Fitting a minibinder to a protein tyrosine phosphatase

The site on this protein tyrosine phosphatase mixes acidic and basic side chains with tyrosines, leucines and exposed backbone, much of it in loops. A binder has to cover the greasy parts while giving the polar groups something in return for the water they lose. Our candidate is a helical minibinder of 91 residues.

The target sequence is: MRILMLCLGNICRSPLAEGILRNKIGNRNIEVDSAGTNGLHVGELPDPRSIEIAELNNIDITDQRSRKFITEDFDTFDAIYVMDSGNYNTVMDLARNHKDQYKVELIMNLVSPGMNQNVPDPYYGGKDGFHHVFEMLDRATDKIIEDYDRRNG

The starting binder is: GPKRLDLPSFARQAEQFAADYAAAGQKEPSEDAGELVSAFQAMNRLQDAGEMESGDYKRGREESKKILRVLIEQTPLNAEEARRILEEVEQ

Structure prediction before any mutation:
């Protein structure tokens, strides 16, 4: 199962989601990557604040570099989890057909189905926003693992 | 201390950029202008709180400059206006 984590810049939220899920995969046949809906930070490391929060939880995300989402990602990945409604709308505008559209979901709908809860962009806030984002993504990635185990157990 | 900017005016101009780009069918510039609005609004909250020396204000300032440079490269639409704002932010 190939999963893409997607946020705006691919420096704060989606690198955390990728790192957290990768840390939980174990021997499961799951692959995870991340990308951004814009290219403003392409080639950059994750935000130092995301690196710090990940490190406090024994997760190393410093091998990641920001990249922009491309249409080929619809072919490469089985599921595309977006962080907020803006990400969702941008990716849905790029979808070529219903098959592409069915792959796209708000990541927090795994935790609270149908609520369309956003993972807020912490970029312009203080460190508390990064702790909150980590906790949300930790719960969401647990659901990814649980759903995988239920289907493959 | 640091030069106070007319960030509410800059945010309104960025909103107008986003609308103009959308009307012209330029989705990527329109989205980038939306991010510029967010950067200026965040900077304005910090400016009003007397926190212009903070890392968060400096990050917002650097991000707004990056976005403005990208917009100027992406489209000639509003490029002169974007350059004038960039000059203000760079000072």
């Amino acid at each position: 199962m190939r999963i893409l984590m997607l946020c705006l810049g691919n420096i704060c939220r989606s690198p955390l989601a990728e790192g957290i899920l990768r840390n939980k995969i174990g021997n499961r046949n799951i692959e995870v990557d991340s990308a951004g809906t814009n290219g403003l930070h392409v080639g950059e490391l994750p935000d130092p604040r995301s690196i710090e929060i990940a490190e406090l939880n024994n997760i190393d995300i410093t091998d990641q570099r920001s990249r922009k989402f491309i249409t080929e990602d619809f072919d490469t990945f089985d599921a595309i989890y977006v962080m907020d409604s803006g990400n969702y709308n941008t990716v849905m505008d790029l979808a070529r057909n219903h098959k592409d559209q069915y792959k796209v979901e708000l990541i927090m709908n795994l935790v609270s189905p149908g609520m369309n809860q956003n993972v807020p962009d912490p970029y312009y806030g203080g460190k508390d926003g990064f702790h909150h984002v980590f906790e949300m993504l930790d719960r969401a990635t647990d659901k990814i693992i649980e759903d995988y185990d239920r289907r493959n157990g | 201390g640091p030069k106070r900017l007319d960030l509410p005016s800059f945010a309104r101009q960025a909103e107008q950029f986003a609308a103009d780009y959308a009307a012209a069918g330029q989705k990527e510039p329109s989205e980038d202008a939306g991010e510029l609005v967010s950067a200026f609004q965040a900077m304005n909250r910090l400016q009003d709180a007397g926190e212009m020396e903070s890392g968060d204000y400096k990050r917002g300032r650097e991000e707004s400059k990056k976005i403005l440079r990208v917009l100027i490269e992406q489209t000639p639409l509003n490029a002169e206006e974007a350059r004038r704002i960039l000059e203000e932010v760079e000072q």

All structures and binding changes here are computational predictions, not laboratory observations. Each round makes substitutions in the reference, meaning the best binder so far.

Round 1 tries V70I in helix 3, where the valine rests against target L40. When it is modeled, the complex is destabilized. No reliable pose emerges, so crowding by the extra carbon is only a guess.

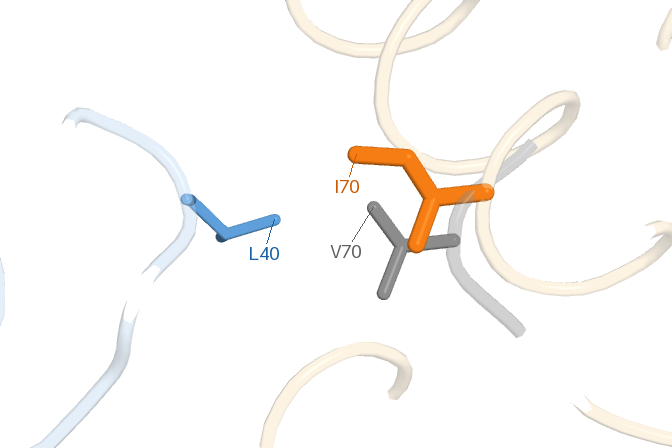
V70I beside target L40, with the old side chain in gray, the new one in orange and the target in blue. The close-ups each come from a single predicted structure, whose polar contacts are dashed; the discussion ignores those that don't recur across predictions.

Round 2 combines E31H, D56A and K66D. Binder E31 grazes target T90, D56 forms a salt bridge with target R49, and K66 lies against target L40 while pairing with target E44. This variant is predicted to bind less tightly than the reference. Its placement is uncertain, and losing two salt bridges may contribute, but no single substitution can be blamed.

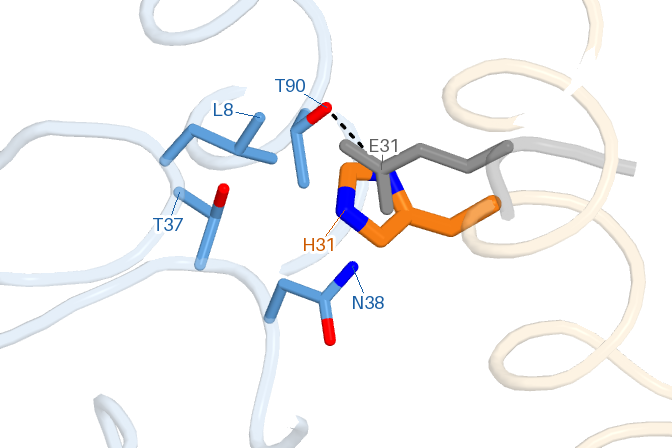
E31H with target L8, T37, N38 and T90.

Round 3 makes E63D in helix 3. The glutamate hydrogen bonds to target H41 and Y123 and leans on that tyrosine. Scoring E63D suggests poorer binding. The new geometry is unclear, but aspartate keeps the charge on a shorter arm, so reach probably matters.

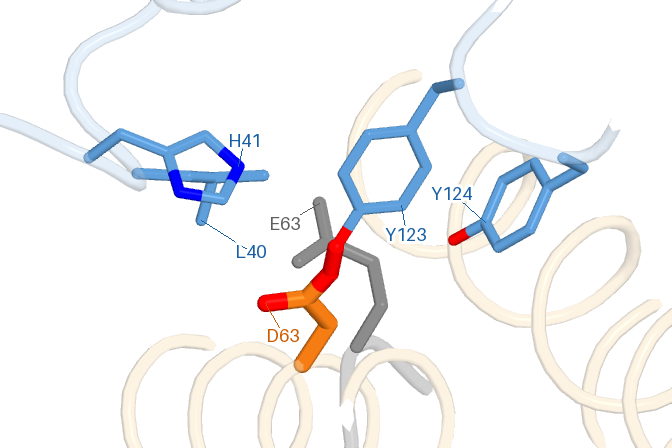
E63D with target L40, H41, Y123 and Y124.

Round 4 pairs E31R, at the edge of target T90, with I67V, where the isoleucine contacts target L40. The modeled complex is less stable and has no dependable pose. Valine may cover the leucine less well, though this round cannot separate the two substitutions.

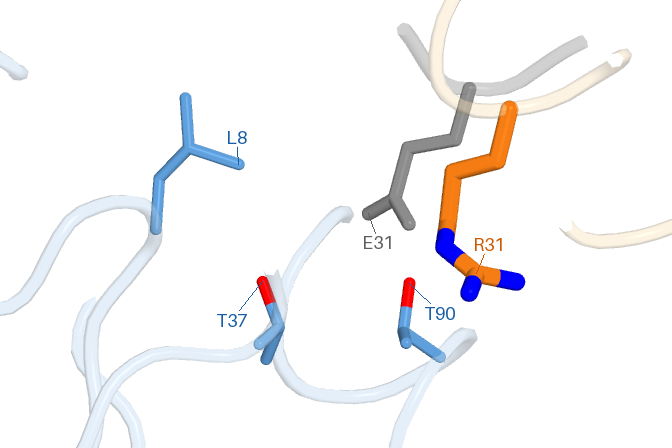
E31R with target L8, T37 and T90.

Round 5 pairs E31R in helix 2 with D56N in helix 3, replacing the glutamate near target T90 and the aspartate bridged to target R49. The variant is predicted to bind more tightly and becomes the reference. Binder R31 now lies against target T90 and forms a salt bridge with target D93, which binder K27 gives up. Binder N56 hydrogen bonds to the backbone of target Y124.

Nearby, binder R59 gains contact with target Y123, binder K66 trades target L40 for a hydrogen bond to target H41, and binder A39 eases away from target Y124. Arginine plausibly suits the target's aspartate better than glutamate does, but the gain belongs to the pair of substitutions.

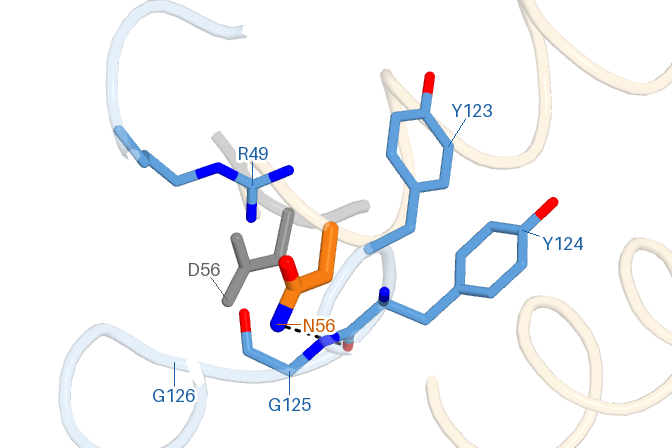
D56N with target R49, Y123, Y124 and G125.

Round 6 tries E63F, at the glutamate bonded to target H41 and Y123. Scoring suggests much poorer binding. The model cannot place this variant with confidence, but a phenyl ring can make neither hydrogen bond, a likely cost.

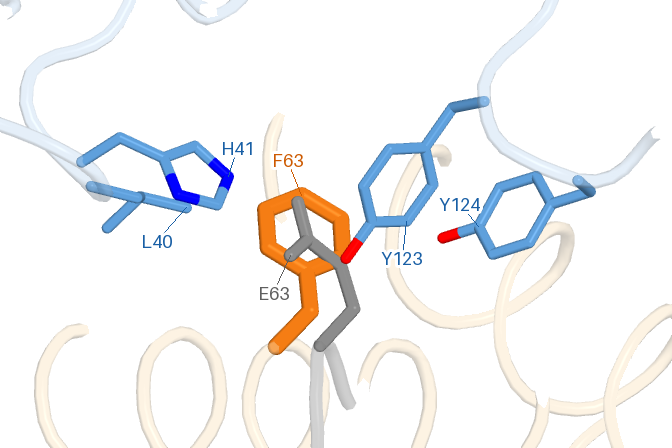
E63F with target L40, H41, Y123 and Y124.

Round 7 makes R31N, replacing the arginine that meets target T90 and D93. In the model, the complex is strongly destabilized, with no trustworthy pose. Short, neutral asparagine cannot form the salt bridge, which probably accounts for the loss.

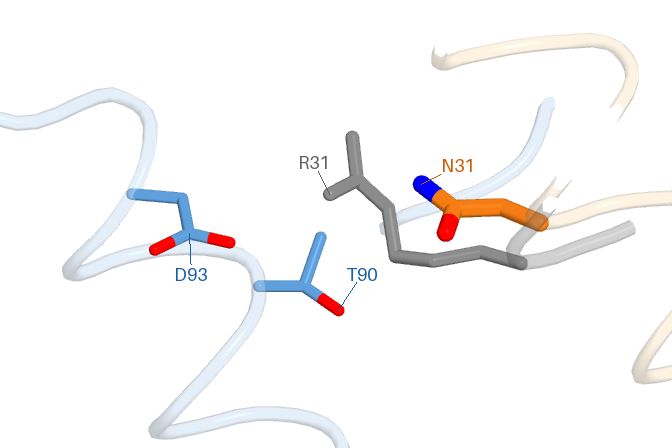
R31N with target T90 and D93.

Round 8 combines A39L, N56I and E63Y. The alanine brushes target Y124, the asparagine bonds to that residue's backbone, and the glutamate engages target H41 and Y123. This variant is expected to bind far less tightly. Its contacts are unresolved, and either lost hydrogen bonds or added bulk could be responsible.

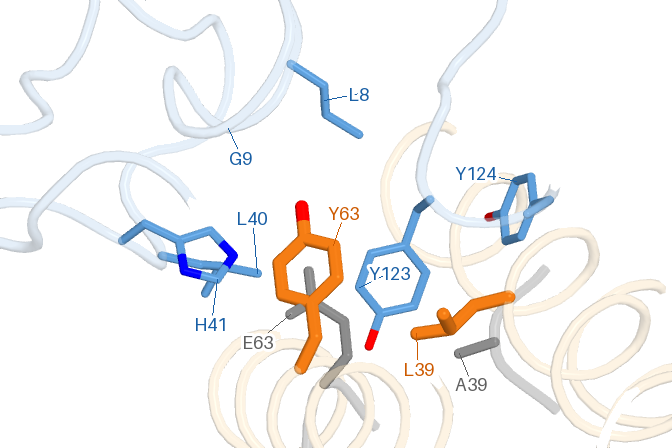
E63Y and A39L with target L8, L40, H41, Y123 and Y124.

Round 9 tests E63W, again at the partner of target H41 and Y123. Scoring points to much weaker binding, without a credible pose. Given the aspartate and phenylalanine results, this position seems to need both glutamate's carboxylate and its length.

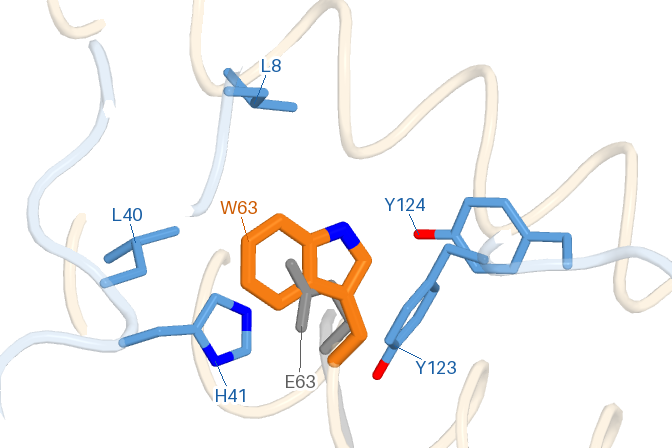
E63W with target L8, L40, H41, Y123 and Y124.

Round 10 makes R59K in helix 3. The arginine lies against target Y123 and R49, despite sharing the latter's positive charge. Modeled with lysine, the complex is sharply destabilized and its arrangement uncertain. Arginine's flat guanidinium group may stack against these neighbors in a way that lysine's amine cannot.

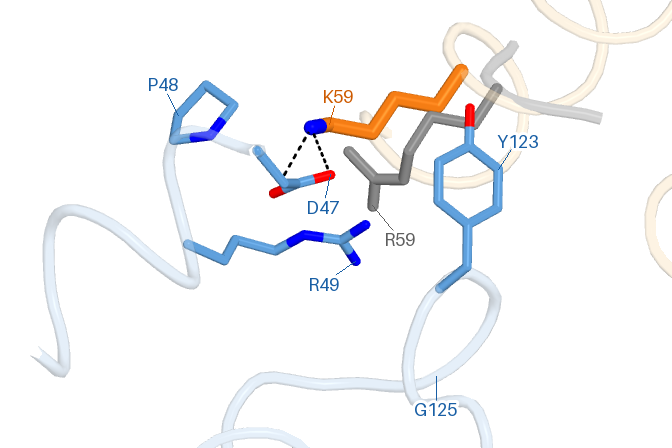
R59K with target D47, R49 and Y123.

Round 11 tries S38T in helix 2, where the serine has no consistent target contact. The variant is predicted to bind more tightly and becomes the reference. The threonine settles against target Y124, probably because its extra methyl group offers the ring a small nonpolar surface.

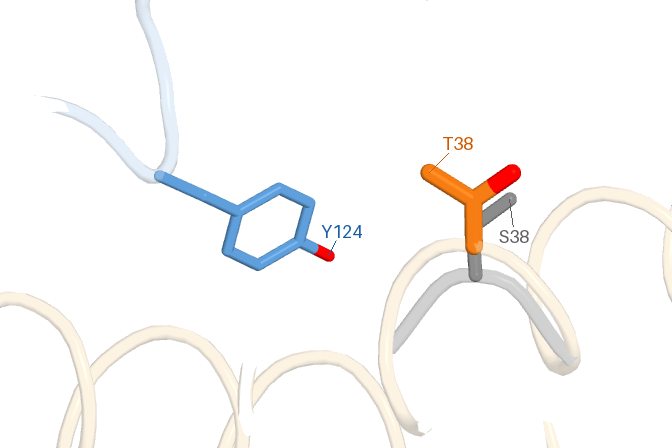
S38T beside target Y124.

Round 12 combines R31L, A42E and L46M. The arginine meets target T90 and D93, the alanine touches target Y124, and the leucine has no regular target partner. Scoring suggests far poorer binding. With no firm pose, the lost salt bridge and a charge pressed toward the tyrosine are both suspects.

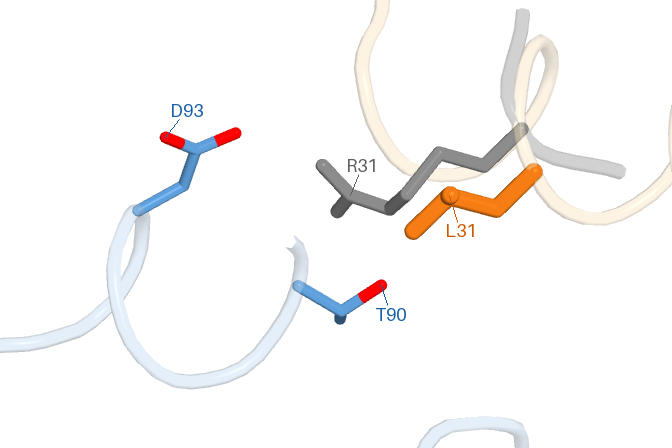
R31L with target T90 and D93.

Round 13 makes E28N in helix 2, where the glutamate forms a salt bridge with target K68. The modeled complex is greatly destabilized. The asparagine finds no lasting partner, and although binder R31 gains packing against target D93, that apparently cannot replace the charge pair.

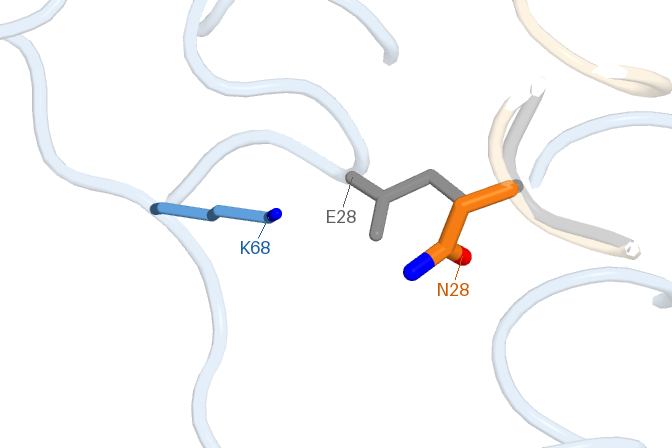
E28N beside target K68.

Round 14 tries R59W, at the arginine resting on target R49 and Y123. The variant is predicted to bind much less tightly, and its pose is unreliable. Tryptophan is flat and removes the charge repulsion, but it may be too bulky or the wrong shape here.

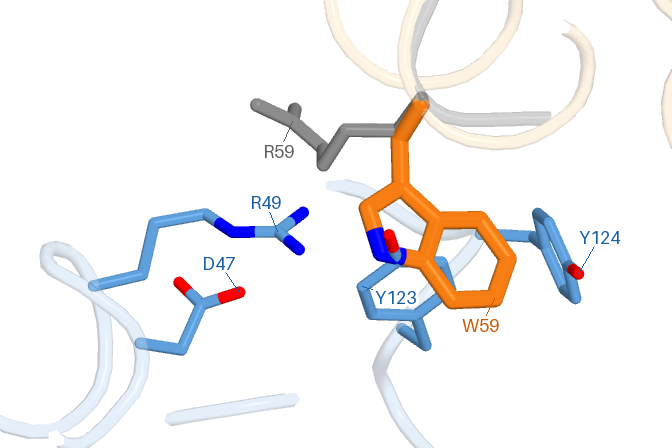
R59W laid onto the earlier design's pose, with target D47, R49, Y123 and Y124.

Round 15 pairs R59L with E63L. Both original residues touch target Y123, with the arginine also meeting target R49 and the glutamate target H41. Scoring indicates much poorer binding. No clear structure results, but leucines presumably reproduce neither the arginine's packing nor the glutamate's hydrogen bonds.

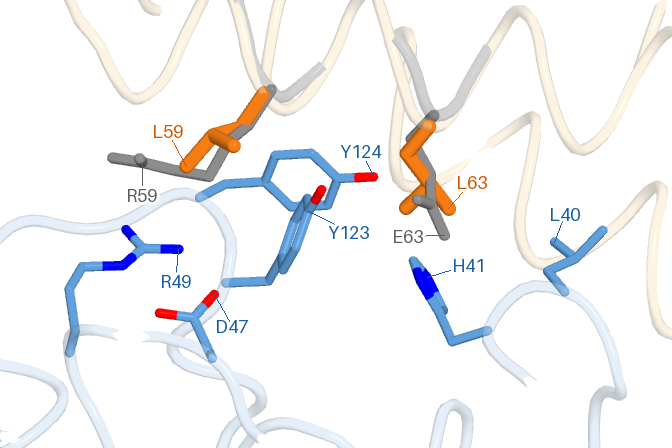
E63L and R59L with target H41, R49, Y123 and Y124.

Round 16 makes A39K in helix 2, where the alanine sits against target Y124 in the current reference. When it is modeled, the complex is severely destabilized. The lysine's position is unknown, but a long, charged chain probably fits badly where a methyl group meets a ring.

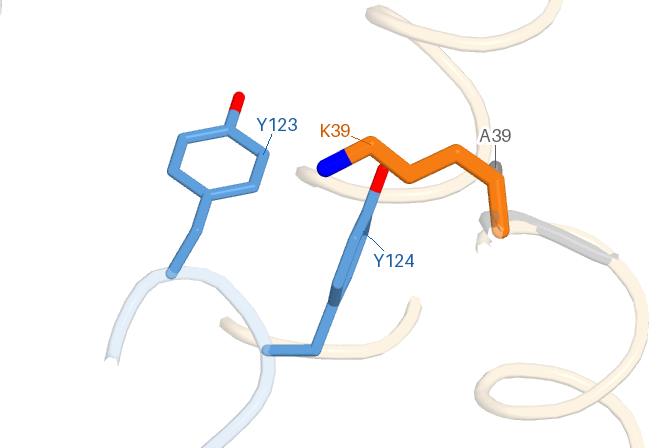
A39K laid onto the earlier design's pose, with target Y123 and Y124.

Round 17 tries D32Y in helix 2, where the aspartate only skims target N38. The variant is predicted to bind far more tightly and becomes the reference. The tyrosine lies across target N38 and L40 and hydrogen bonds to the backbone of target G39. A broad ring with a polar tip seems well matched to a loop offering both nonpolar surface and exposed backbone.

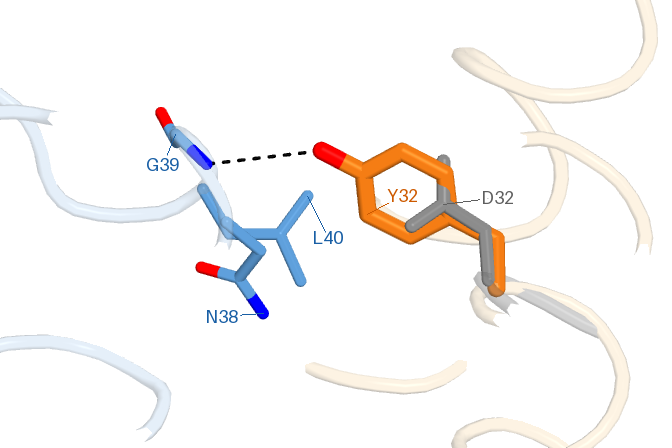
D32Y with target N38, G39 and L40.

Round 18 combines A11I, P29M and R69K, in helices 1, 2 and 3 respectively. None of the original residues keeps contact with the target. Scoring suggests better binding, and all three substitutions are kept. The new residues make no steady contact either, so the interface does not explain the gain.

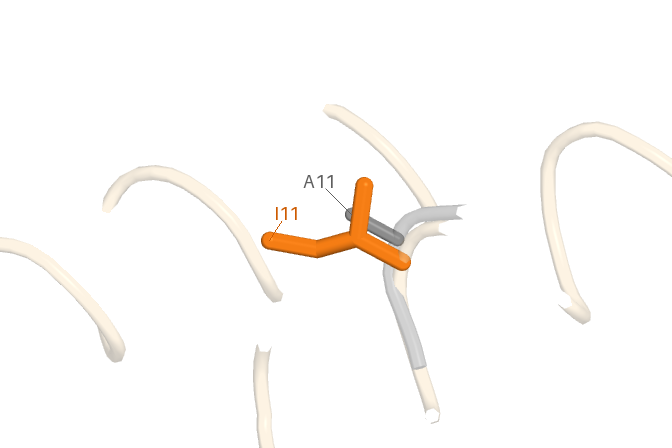
A11I, with no target residue close enough to draw.

The best design carries A11I, P29M, E31R, D32Y, S38T, D56N and R69K, and is predicted to bind far better than the start.

Its sequence is: GPKRLDLPSFIRQAEQFAADYAAAGQKEMSRYAGELVTAFQAMNRLQDAGEMESGNYKRGREESKKILKVLIEQTPLNAEEARRILEEVEQ

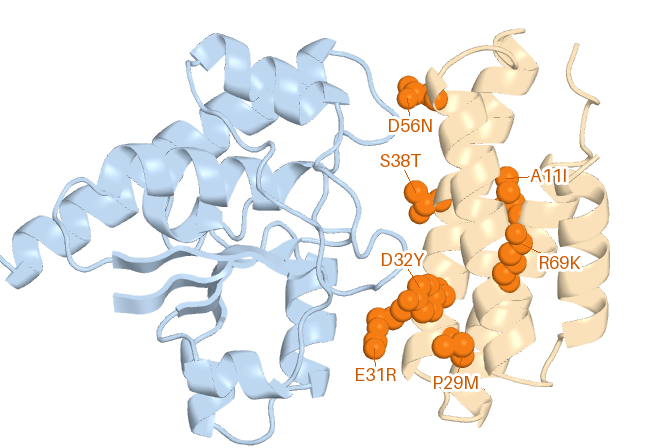
The final complex, with the target in pale blue, the binder in pale orange and side chains that differ from the start as orange spheres.

On binder helix 2, the predictions favor complementary charges: glutamate at 28 for target K68 and arginine at 31 for target D93. They also favor tyrosine at 32 for the target loop from N38 to L40, and threonine at 38 with small residues at 39 and 42 around target Y124. Binder E35 meets target L8 and N38, though no round varies it.

On helix 3, they favor asparagine at 56, which in the final model hydrogen bonds to target R49 and the backbone of target Y124 and G125. Arginine at 59 and glutamate at 63 share target Y123 and reach target R49 and H41 respectively. Lysine at 66 and isoleucine at 67 cover target L40, with the lysine also pairing with target E44, although positions 56, 66 and 67 are only tested in combinations.

The predictions argue against breaking the salt bridges at binder positions 28 and 31, putting long, charged side chains at 39 or 42, or using greasy replacements at 59 and 63. Even E63D and R59K lose ground in the model, which suggests that this site needs the length and shape of a side chain to match as well as its charge.